# Reading a nanobody's grip on a zinc-ribbon protein

## The starting pose

The target is a Zn-ribbon-containing, possibly RNA-binding protein from Bacteroidota, and the sequence shown may be only one domain of it. The binder is a nanobody, a single antibody domain that reaches its partner mainly through three loops, CDR1, CDR2 and CDR3. Structures and outcomes alike are a model's predictions; nothing here was measured.

Target sequence: MKKEHTARRADTYTLKEAISELLNAYKLRGKFNETYLVASWSRIMGTAIANRTGRIYISNRKLFVQITSAPLKNELAMSKSKIIEILNREAREDVLDDVIFI

Starting nanobody: EVQLQESGGGLVQAGGSLRLSCAASGRTSSIYIDGWFRQAPGKEREFVAEINWEINFTYYADSVKGRFTISRDNAKNTVYLQMNSLKPEDTAVYYCAAELRSTGEYDYWGQGTQVTVSS

Co-folded model of the target and the binder:
């Protein structure tokens, strides 16, 4: 039995449908990368840093990370460039311009 | 499966130095973080130092910062803890441990090596 999606026209788009799909793909891609990076912080940085990490979020292409230890915060700030590089590599695209330790 | 084995412990006088080694074998490709912990008699095991190879970052407990240095020889799959200016308070069993990227927790531990620092 052939099952060609018999109730539809698989290869035809309306302009409205094409625009909607483009907007959804753009939105979903951006949200996925941010969610992935936030979820990946503990795994990438390890237990010692994760245990001293509070809130994490992305705003305006910057990753904000609350670090509950002032000495650790200072150490991480000195490694900022490398951390940005690794996080962008993990996302497989240039998502972050900066990491801000708060 | 990863196996870790410490060596290099011993007895040393205060002010002295020791270098601990932790040889890793088995499926070591999943390891991104190596660490050292210690446990003194009657105390909870405490964090000493770690090295994260992904971001090239080292982190030390305040009690050892400036005196201890963690390093790794990738060719030998061996992690080192260079302990300088040793104090009697550093007396403990020292354990090496490894974190797997997939879990973000120290899943593998060595059997420990005794370090005793005499006055």
């Amino acid at each position: 039995m052939k099952k060609e999606h018999t109730a539809r026209r698989a290869d035809t788009y309306t302009l409205k449908e094409a625009i909607s799909e483009l907007l959804n793909a753009y939105k979903l891609r951006g949200k996925f990368n941010e969610t992935y990076l936030v979820a990946s912080w503990s795994r990438i940085m390890g237990t010692a840093i994760a245990n001293r990490t509070g809130r994490i979020y992305i705003s305006n292409r910057k990753l904000f990370v609350q670090i509950t230890s002032a000495p650790l915060k200072n150490e991480l700030a000195m490694s900022k460039s490398k951390i940005i590089e690794i996080l962008n590599r993990e996302a497989r695209e240039d998502v972050l311009d900066d990491v801000i330790f708060i | 499966e990863v196996q870790l084995q410490e060596s290099g412990g011993g007895l040393v006088q205060a002010g002295g130095s020791l270098r601990l080694s932790c040889a890793a074998s088995g499926r070591t490709s999943s390891i991104y973080i190596d660490g050292w912990f210690r446990q003194a008699p009657g105390k909870e095991r405490e964090f000493v130092a770690e090295i994260n190879w992904e971001i090239n970052f080292t982190y030390y407990a305040d009690s050892v910062k400036g005196r201890f240095t963690i390093s790794r020889d990738n060719a030998k799959n061996t992690v080192y803890l260079q302990m300088n200016s040793l104090k009697p308070e550093d007396t403990a069993v020292y354990y090496c441990a490894a974190e797997l990227r997939s879990t973000g927790e120290y899943d593998y531990w060595g059997q420990g090596t005794q370090v005793t620092v005499s006055s």

Residues are numbered sequentially along each chain, not by an antibody scheme.

The starting design was modelled against two neighboring surfaces of the target. One is the stretch from S42 to R52, helical except for a loop at G46. The other is a helical face that includes L72, E75, L76, K82, I86 and E90. The binder's CDR2 did much of the work. Its F57 sat among the target's I49, L72, E75 and L76, while I55 lay against M45 and I86. Binder Y59 covered A48, R52 and L72 and hydrogen-bonded to R52, and the side chain of N52 hydrogen-bonded to the backbone of I44.

CDR3 gathered around the target's T47. E99 hydrogen-bonded to both its side chain and its backbone, G104 added a bond from its own backbone, and Y106 rested against it. Two framework residues helped: F47 lay on A48, and K65 formed a salt bridge with E75.

Each trial below changed the best design so far. Its mutations were carried forward only if the variant was predicted to be better; otherwise the next trial began from the same design again.

## CDR2 and the greasy helical face

Trial 1 combined E54S and Y59W in CDR2 with Y106F in CDR3. Engagement of the target by this variant was predicted to wane relative to the starting design. W59 still covered A48, R52 and L72 but no longer hydrogen-bonded to R52, and F106 kept its place on T47. Residue 54 only grazed K82 and I86 before and after, though serine removed a negative charge near the positive K82, which may have cost something. The three mutations were not separated, so none can be blamed alone.

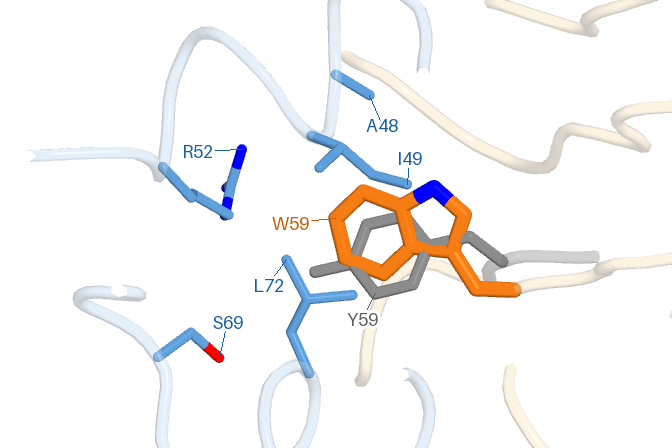
Y59W in the binder, with the old side chain in gray, the new one in orange and target residues A48, I49, R52, S69 and L72 in blue. Here and below, any dashes link polar atoms that lie close in one sampled model; the text follows the consensus of the predictions, so the two can differ.

Trial 2 tested I33Y in CDR1, Y59S in CDR2 and Y106L in CDR3. The mutations were predicted to leave the binder's hold on the target much looser than in the best design so far, still the starting one. The model could not place this variant with confidence, so there are no new contacts to read. What was at stake is clear from the old ones: I33 lightly touched M45 and G46, Y59 covered A48, R52 and L72, and Y106 lay on T47. One likely contributor is S59, whose small, polar side chain offers little to a nonpolar residue such as L72.

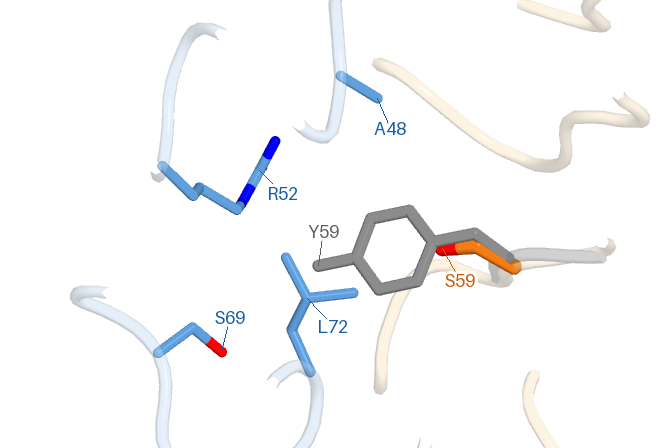
Y59S laid onto the earlier design's pose, near target residues A48, R52, S69 and L72.

Trial 3 changed three CDR2 residues, E50I, I55L and F57H. The resulting binder was predicted to bind far more weakly than the best design so far. Again the pose was too uncertain to give contacts. Before the change, E50 made only light contact with M45 and A48, I55 lay on M45 and I86, and F57 filled the space between I49, L72, E75 and L76. Histidine is more polar than phenylalanine and probably suits that largely nonpolar setting less well, but the trial does not show how much each mutation contributed.

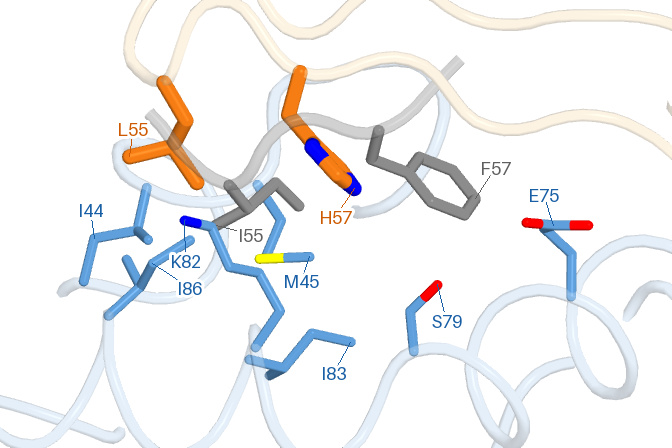
F57H and I55L, with target residues I44, M45, E75, S79, K82, I83 and I86.

## The T47 contact and the middle of CDR2

Trial 4 made a single mutation at the end of CDR3, Y106I. Under it, interaction with the target was predicted to be favored over the best design so far, and I106 was carried forward. The residue lay on T47 both before and after, so its own contact does not explain the gain. The differences appeared elsewhere in the binder: Y32 now rested on the target's I44, and E54 formed a salt bridge with R89. Those added contacts may account for some of the improvement.

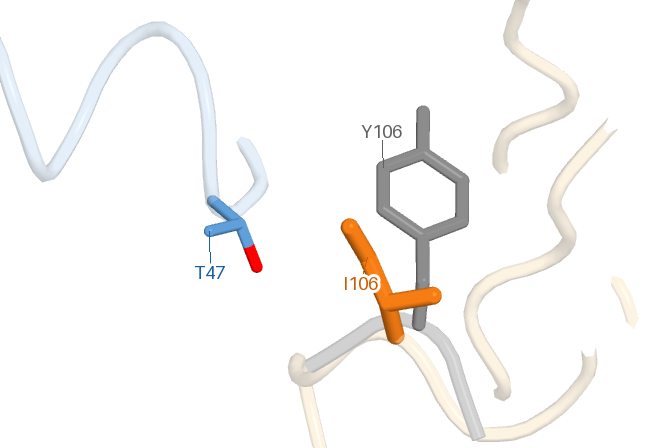
Y106I beside target residue T47.

Trial 5 tested N56D alone, in CDR2. It seemed that this variant would bind the target about as strongly as the best design so far, and D56 was not carried forward. N56 had made no steady contact with the target. D56 came near K82, but only lightly. Opposite charges attract, yet so slight an approach was probably too little to shift the prediction.

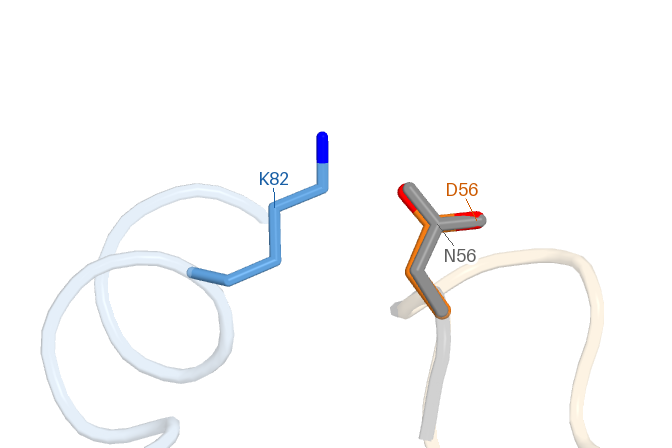
N56D near target residue K82.

Trial 6 tested N52V, also alone and also in CDR2. Engagement of the target was predicted to weaken against the best design so far. The side chain of N52 had hydrogen-bonded to the backbone of I44; V52 merely brushed I44 and M45. Valine's side chain cannot form hydrogen bonds, which is the likely reason for the loss. Y32 in CDR1 also gave up its contacts with R43, so the effect reached beyond the mutated position.

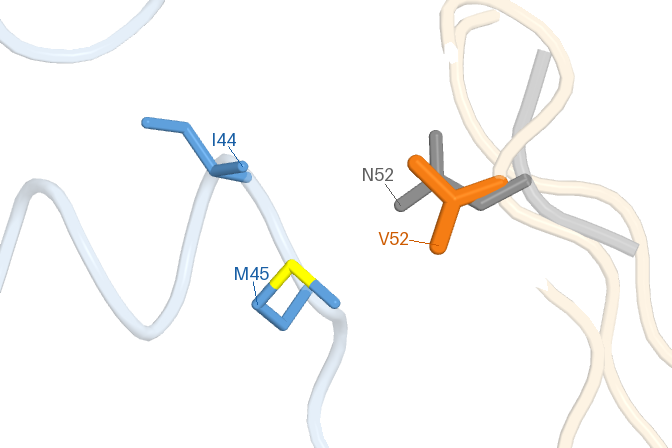
N52V with target residues I44 and M45.

Trial 7 joined E50W and I55W in CDR2 to E99L in CDR3. The three were predicted to leave the hold on the target far looser than in the best design so far. No reliable pose emerged. The earlier residues had distinct roles: E50 lightly touched M45, A48 and I49, I55 lay against M45, K82 and I86, and E99 both touched G46 and T47 and hydrogen-bonded to T47. Leucine's side chain cannot make those hydrogen bonds, a probable part of the cost, although two bulky tryptophans arrived with it.

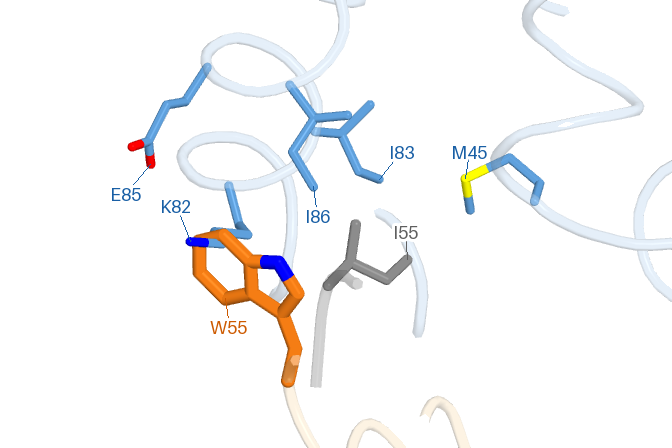
I55W laid onto the earlier design's pose, near target residues M45, K82, I83, E85 and I86.

## CDR1, R43 and the tip of CDR3

Trial 8 changed Y32N and I33V in CDR1 and Y59F in CDR2. This binder was predicted to bind more strongly than the best design so far, and all three mutations were carried forward. Y32 had hydrogen-bonded to the backbone of R43 and rested on R43 and I44; N32 hydrogen-bonded to the backbone of both. V33 kept light contact with M45 and G46. F59 still lay on R52 and L72 without the hydrogen bond to R52, and N52 gained a bond to the backbone of M45, while E54 lost its salt bridge with R89. A compact, polar asparagine probably suits the exposed backbone at R43 and I44, but the gain belongs to the set.

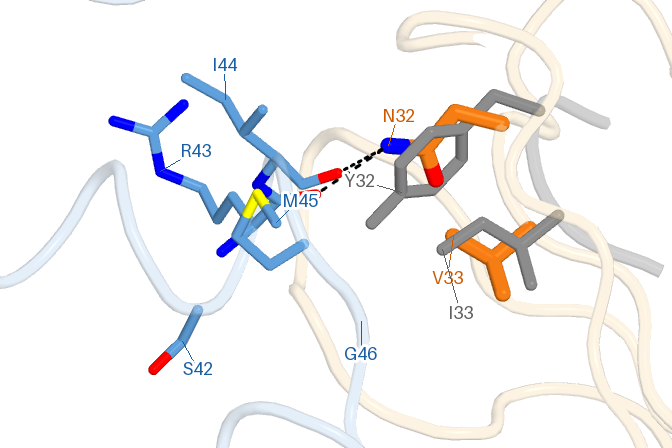
Y32N and I33V, with target residues S42, R43, I44, M45 and G46.

Trial 9 altered CDR3 at three places, S102P, G104N and I106V. Interaction with the target was predicted to be strongly disfavored compared with the best design so far. The complex could not be placed reliably. All three residues had made only light contacts, S102 with R43, G104 with S42, R43 and T47, and I106 with T47. The loss may therefore concern the loop's shape more than its contacts, since proline restricts a backbone and glycine leaves it unusually free.

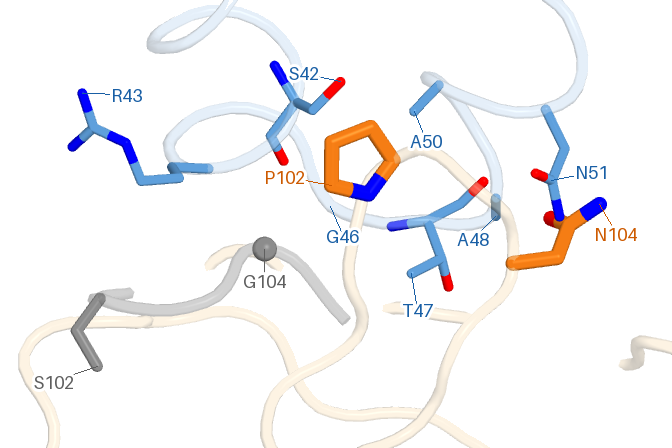
G104N and S102P laid onto the earlier design's pose, near target residues S42, R43, G46, T47, A48, A50 and N51.

Trial 10 combined N52S in CDR2 with S102Y and I106V in CDR3. It seemed that this variant would bind the target much less strongly than the best design so far. S52 lost both hydrogen bonds to the backbone of I44 and M45, perhaps because serine is shorter than asparagine. Y102 and V106 kept the same faint contacts as their predecessors, with R43 and T47. Elsewhere in the binder, R101 lost its salt bridge with E90, while I55 gained contact with K82 and F59 with I49. Those gains evidently did not make up for the losses.

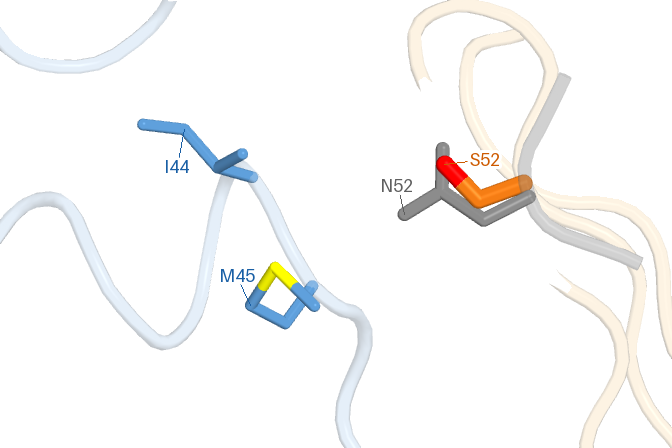
N52S with target residues I44 and M45.

Trial 11 tested N32Y in CDR1 with R101Q and G104A in CDR3. Engagement of the target was predicted to fall sharply from that of the best design so far. Y32 made no steady contact, whereas N32 had hydrogen-bonded to the backbone of R43 and I44. R101 had rested on I44 and paired with E90 despite sitting near the like-charged R43; Q101 only skimmed R43 and I44. Uncharged glutamine cannot form that salt bridge, a likely part of the loss. A104 actually gained contacts, lying on S42 and R43 and bonding through its backbone to T47, and I55 touched K82, yet the whole was still predicted to be much worse.

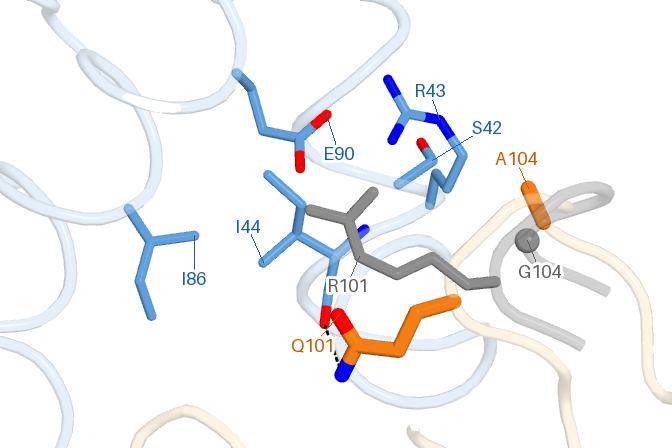
G104A and R101Q, with target residues S42, R43, I44, I86 and E90.

Trial 12 tested S102Y on its own. The mutation was predicted to leave the binder's hold looser than in the best design so far. S102 had only brushed R43, and Y102 brushed R43 and E90, so the contacts do not explain the drop. Tyrosine's extra bulk may be awkward here. Because this trial isolates the mutation, it also suggests that S102Y contributed to the poor prediction in trial 10.

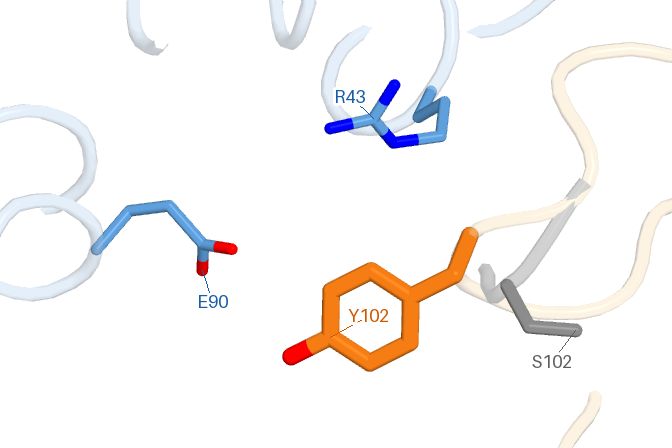
S102Y near target residues R43 and E90.

Trial 13 put N32R in CDR1 together with S102G and E105Q in CDR3. The binder was predicted to bind far more weakly than the best design so far. R32 held no steady contact, so the bonds from N32 to the backbone of R43 and I44 were gone, and N52 lost its bond to the backbone of M45. G102 and Q105 touched R43 and T47 as lightly as before. I55 gained contact with K82, but R101 now sat close to the like-charged R89. Adding a positive side chain beside R43 was probably unhelpful, since like charges repel.

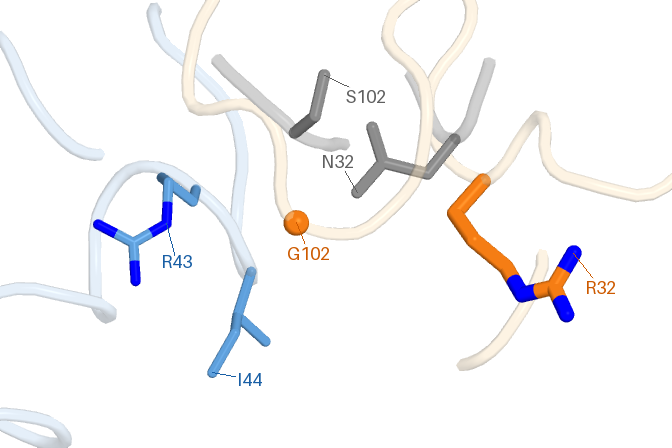
N32R and S102G, with target residues R43 and I44.

## Across CDR2 and CDR3 together

Trial 14 tested I55S in CDR2 with G104S and I106Y in CDR3. Under these mutations, interaction with the target was predicted to be heavily disfavored relative to the best design so far. The pose was again too uncertain to interpret. I55 had lain against M45 and I86, while G104 and I106 had made light contacts around T47. Serine is small and polar, and so probably a poor substitute for isoleucine against two nonpolar residues.

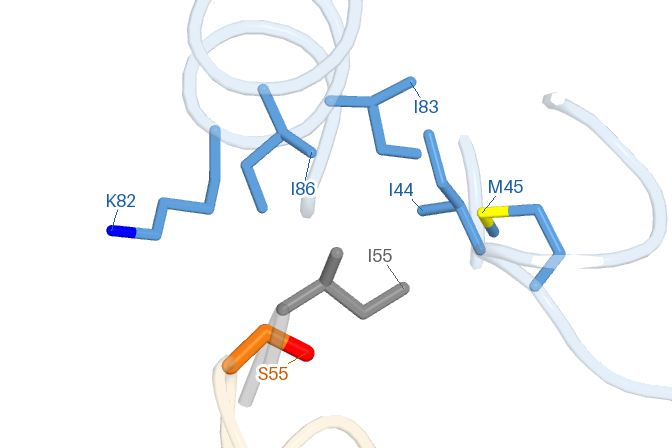
I55S laid onto the earlier design's pose, near target residues I44, M45, K82, I83 and I86.

Trial 15 changed F57K and F59I in CDR2 and G104N in CDR3. It seemed that this variant would bind the target far less strongly than the best design so far. No dependable contacts could be read. F57 had nestled among I49, L72, E75 and L76, and F59 had covered R52 and L72. Although K57 would be near the negative E75, its charge probably sits badly among the nonpolar neighbors. The mutations at 59 and 104 cannot be judged separately.

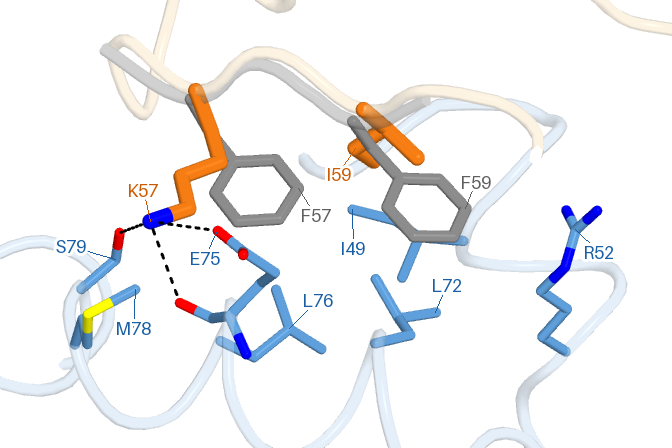
F57K and F59I, with target residues I49, R52, L72, E75, L76, M78 and S79.

Trial 16 combined F59Y in CDR2 with E99Q and R101Y in CDR3. Engagement of the target was predicted to drop a long way below that of the best design so far. Y59 regained a hydrogen bond to R52, and Q99 kept its bonds to T47 and added one to the backbone of R43, though it no longer rested on G46 and T47. Y101 hydrogen-bonded to R43 and E90 but could not replace the salt bridge with E90. E54 also lost its contact with I86. Removing two charged side chains may have outweighed the new hydrogen bonds, which shows that counting bonds alone can mislead.

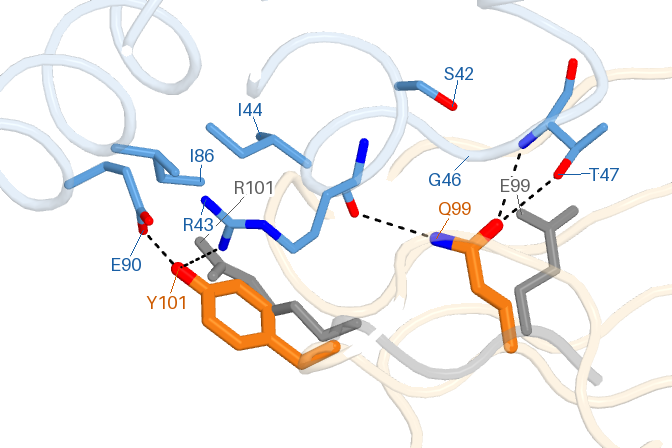
E99Q and R101Y, with target residues S42, R43, I44, G46, T47, I86 and E90.

Trial 17 changed three CDR2 residues, E50N, N56D and F59V. These were predicted to leave the hold on the target tighter than in the best design so far, and all three were carried forward. N50 touched only A48, where E50 had lightly met M45, A48 and I49. D56 again came near K82, as it had in trial 5, where it made little difference alone. V59 moved its contact from R52 and L72 to A48 and I49, and R101 gained a hydrogen bond from its backbone to R43, while E99 lost contact with G46. Small, nonpolar valine plausibly suits A48 and I49, but E50N changed at the same time.

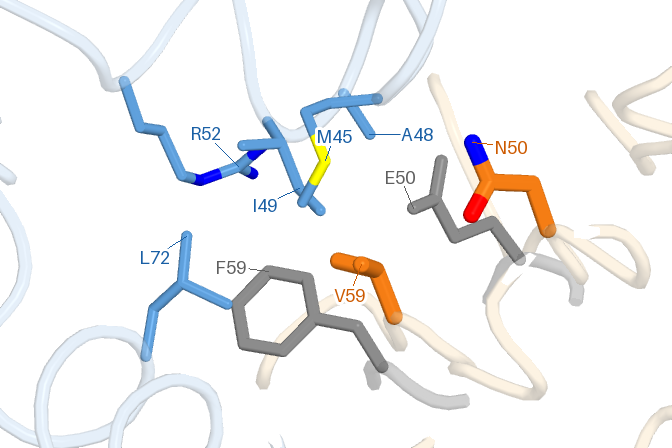
F59V and E50N, with target residues M45, A48, I49, R52 and L72.

Trial 18 placed E99R, T103R and I106L in CDR3. This binder was predicted to bind far more weakly than the best design so far, and the model could not settle on a pose. E99 had hydrogen-bonded to T47 and rested on it, T103 had lightly touched R43, and I106 had lightly touched T47. The two arginines replaced a negative and a neutral residue near the target's own R43, so charge repulsion is a reasonable suspect.

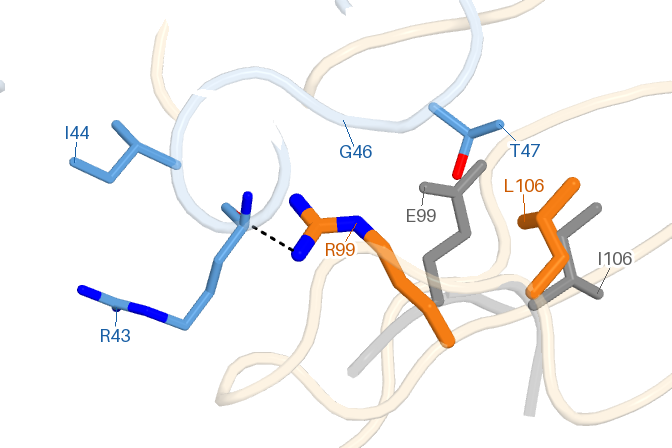
E99R and I106L, with target residues R43, I44, G46 and T47.

Trial 19 tested N32Y in CDR1, V59Y in CDR2 and T103S in CDR3. Interaction with the target was predicted to be disfavored against the best design so far. Y32 hydrogen-bonded to the backbone of R43 and rested on R43 and I44, and Y59 returned to R52 and L72 with a hydrogen bond to R52. S103 touched R43 as faintly as T103 had. R101, however, lost its contacts with R43 and its salt bridge with E90. Losing that pairing of opposite charges may explain part of the decline.

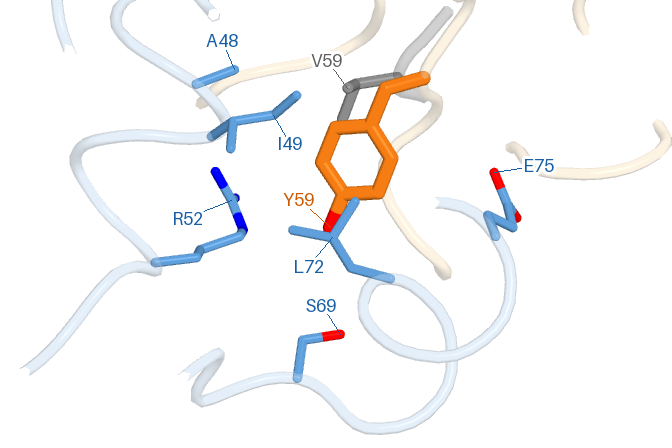
V59Y, with target residues A48, I49, R52, S69, L72 and E75.

The overall best was therefore the design from trial 17. It carried Y32N, I33V, E50N, N56D, Y59V and Y106I relative to the start, and was predicted to be far better than that starting design, with moderate confidence in its interface.

Final nanobody: EVQLQESGGGLVQAGGSLRLSCAASGRTSSINVDGWFRQAPGKEREFVANINWEIDFTVYADSVKGRFTISRDNAKNTVYLQMNSLKPEDTAVYYCAAELRSTGEIDYWGQGTQVTVSS

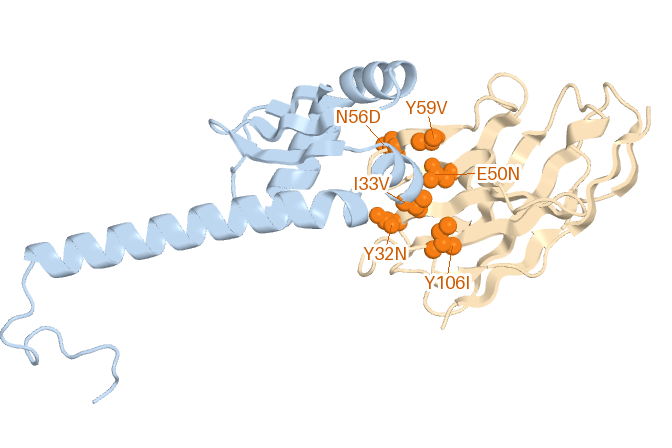
The whole final complex, with the target in pale blue, the binder in pale orange and the side chains that differ from the start as orange spheres.

## What this target wants from a binder

The predictions favor a nonpolar CDR2 against the target's helices. F57 belongs among I49, L72 and L76, and I55 against M45 and I86. Histidine or lysine at 57, and leucine, tryptophan or serine at 55, appeared only in sets that fared much worse, so keeping the original residues is the cautious choice. Position 59 accepted phenylalanine and then valine in improved sets. Its hydrogen bond to R52 seems dispensable, since variants that restored it did worse, though always alongside other mutations.

Beside that greasy patch, the target's exposed backbone calls for small polar side chains. The evidence is clearest at N52, where valine alone weakened the prediction and serine failed within a set. N32 appears to do a similar job for R43 and I44; tyrosine and arginine there came only with declines, never tested alone.

In CDR3, the predictions favor a negative E99 at T47 and a positive R101 paired with E90. Every replacement at either position came in a set that did much worse, so the case is consistent but not isolated. I106 has direct support over tyrosine from a single-mutation trial. S102 is best left small and unchanged: tyrosine alone did worse, and proline and glycine appeared in failing sets. G104 also has no successful replacement.

What to avoid, then, is polar or charged residues in the greasy CDR2 contacts, extra positive charge near R43, and bulk at 102. The framework contacts, F47 on A48 and K65 with E75, were never varied; they are worth keeping, but their importance remains untested.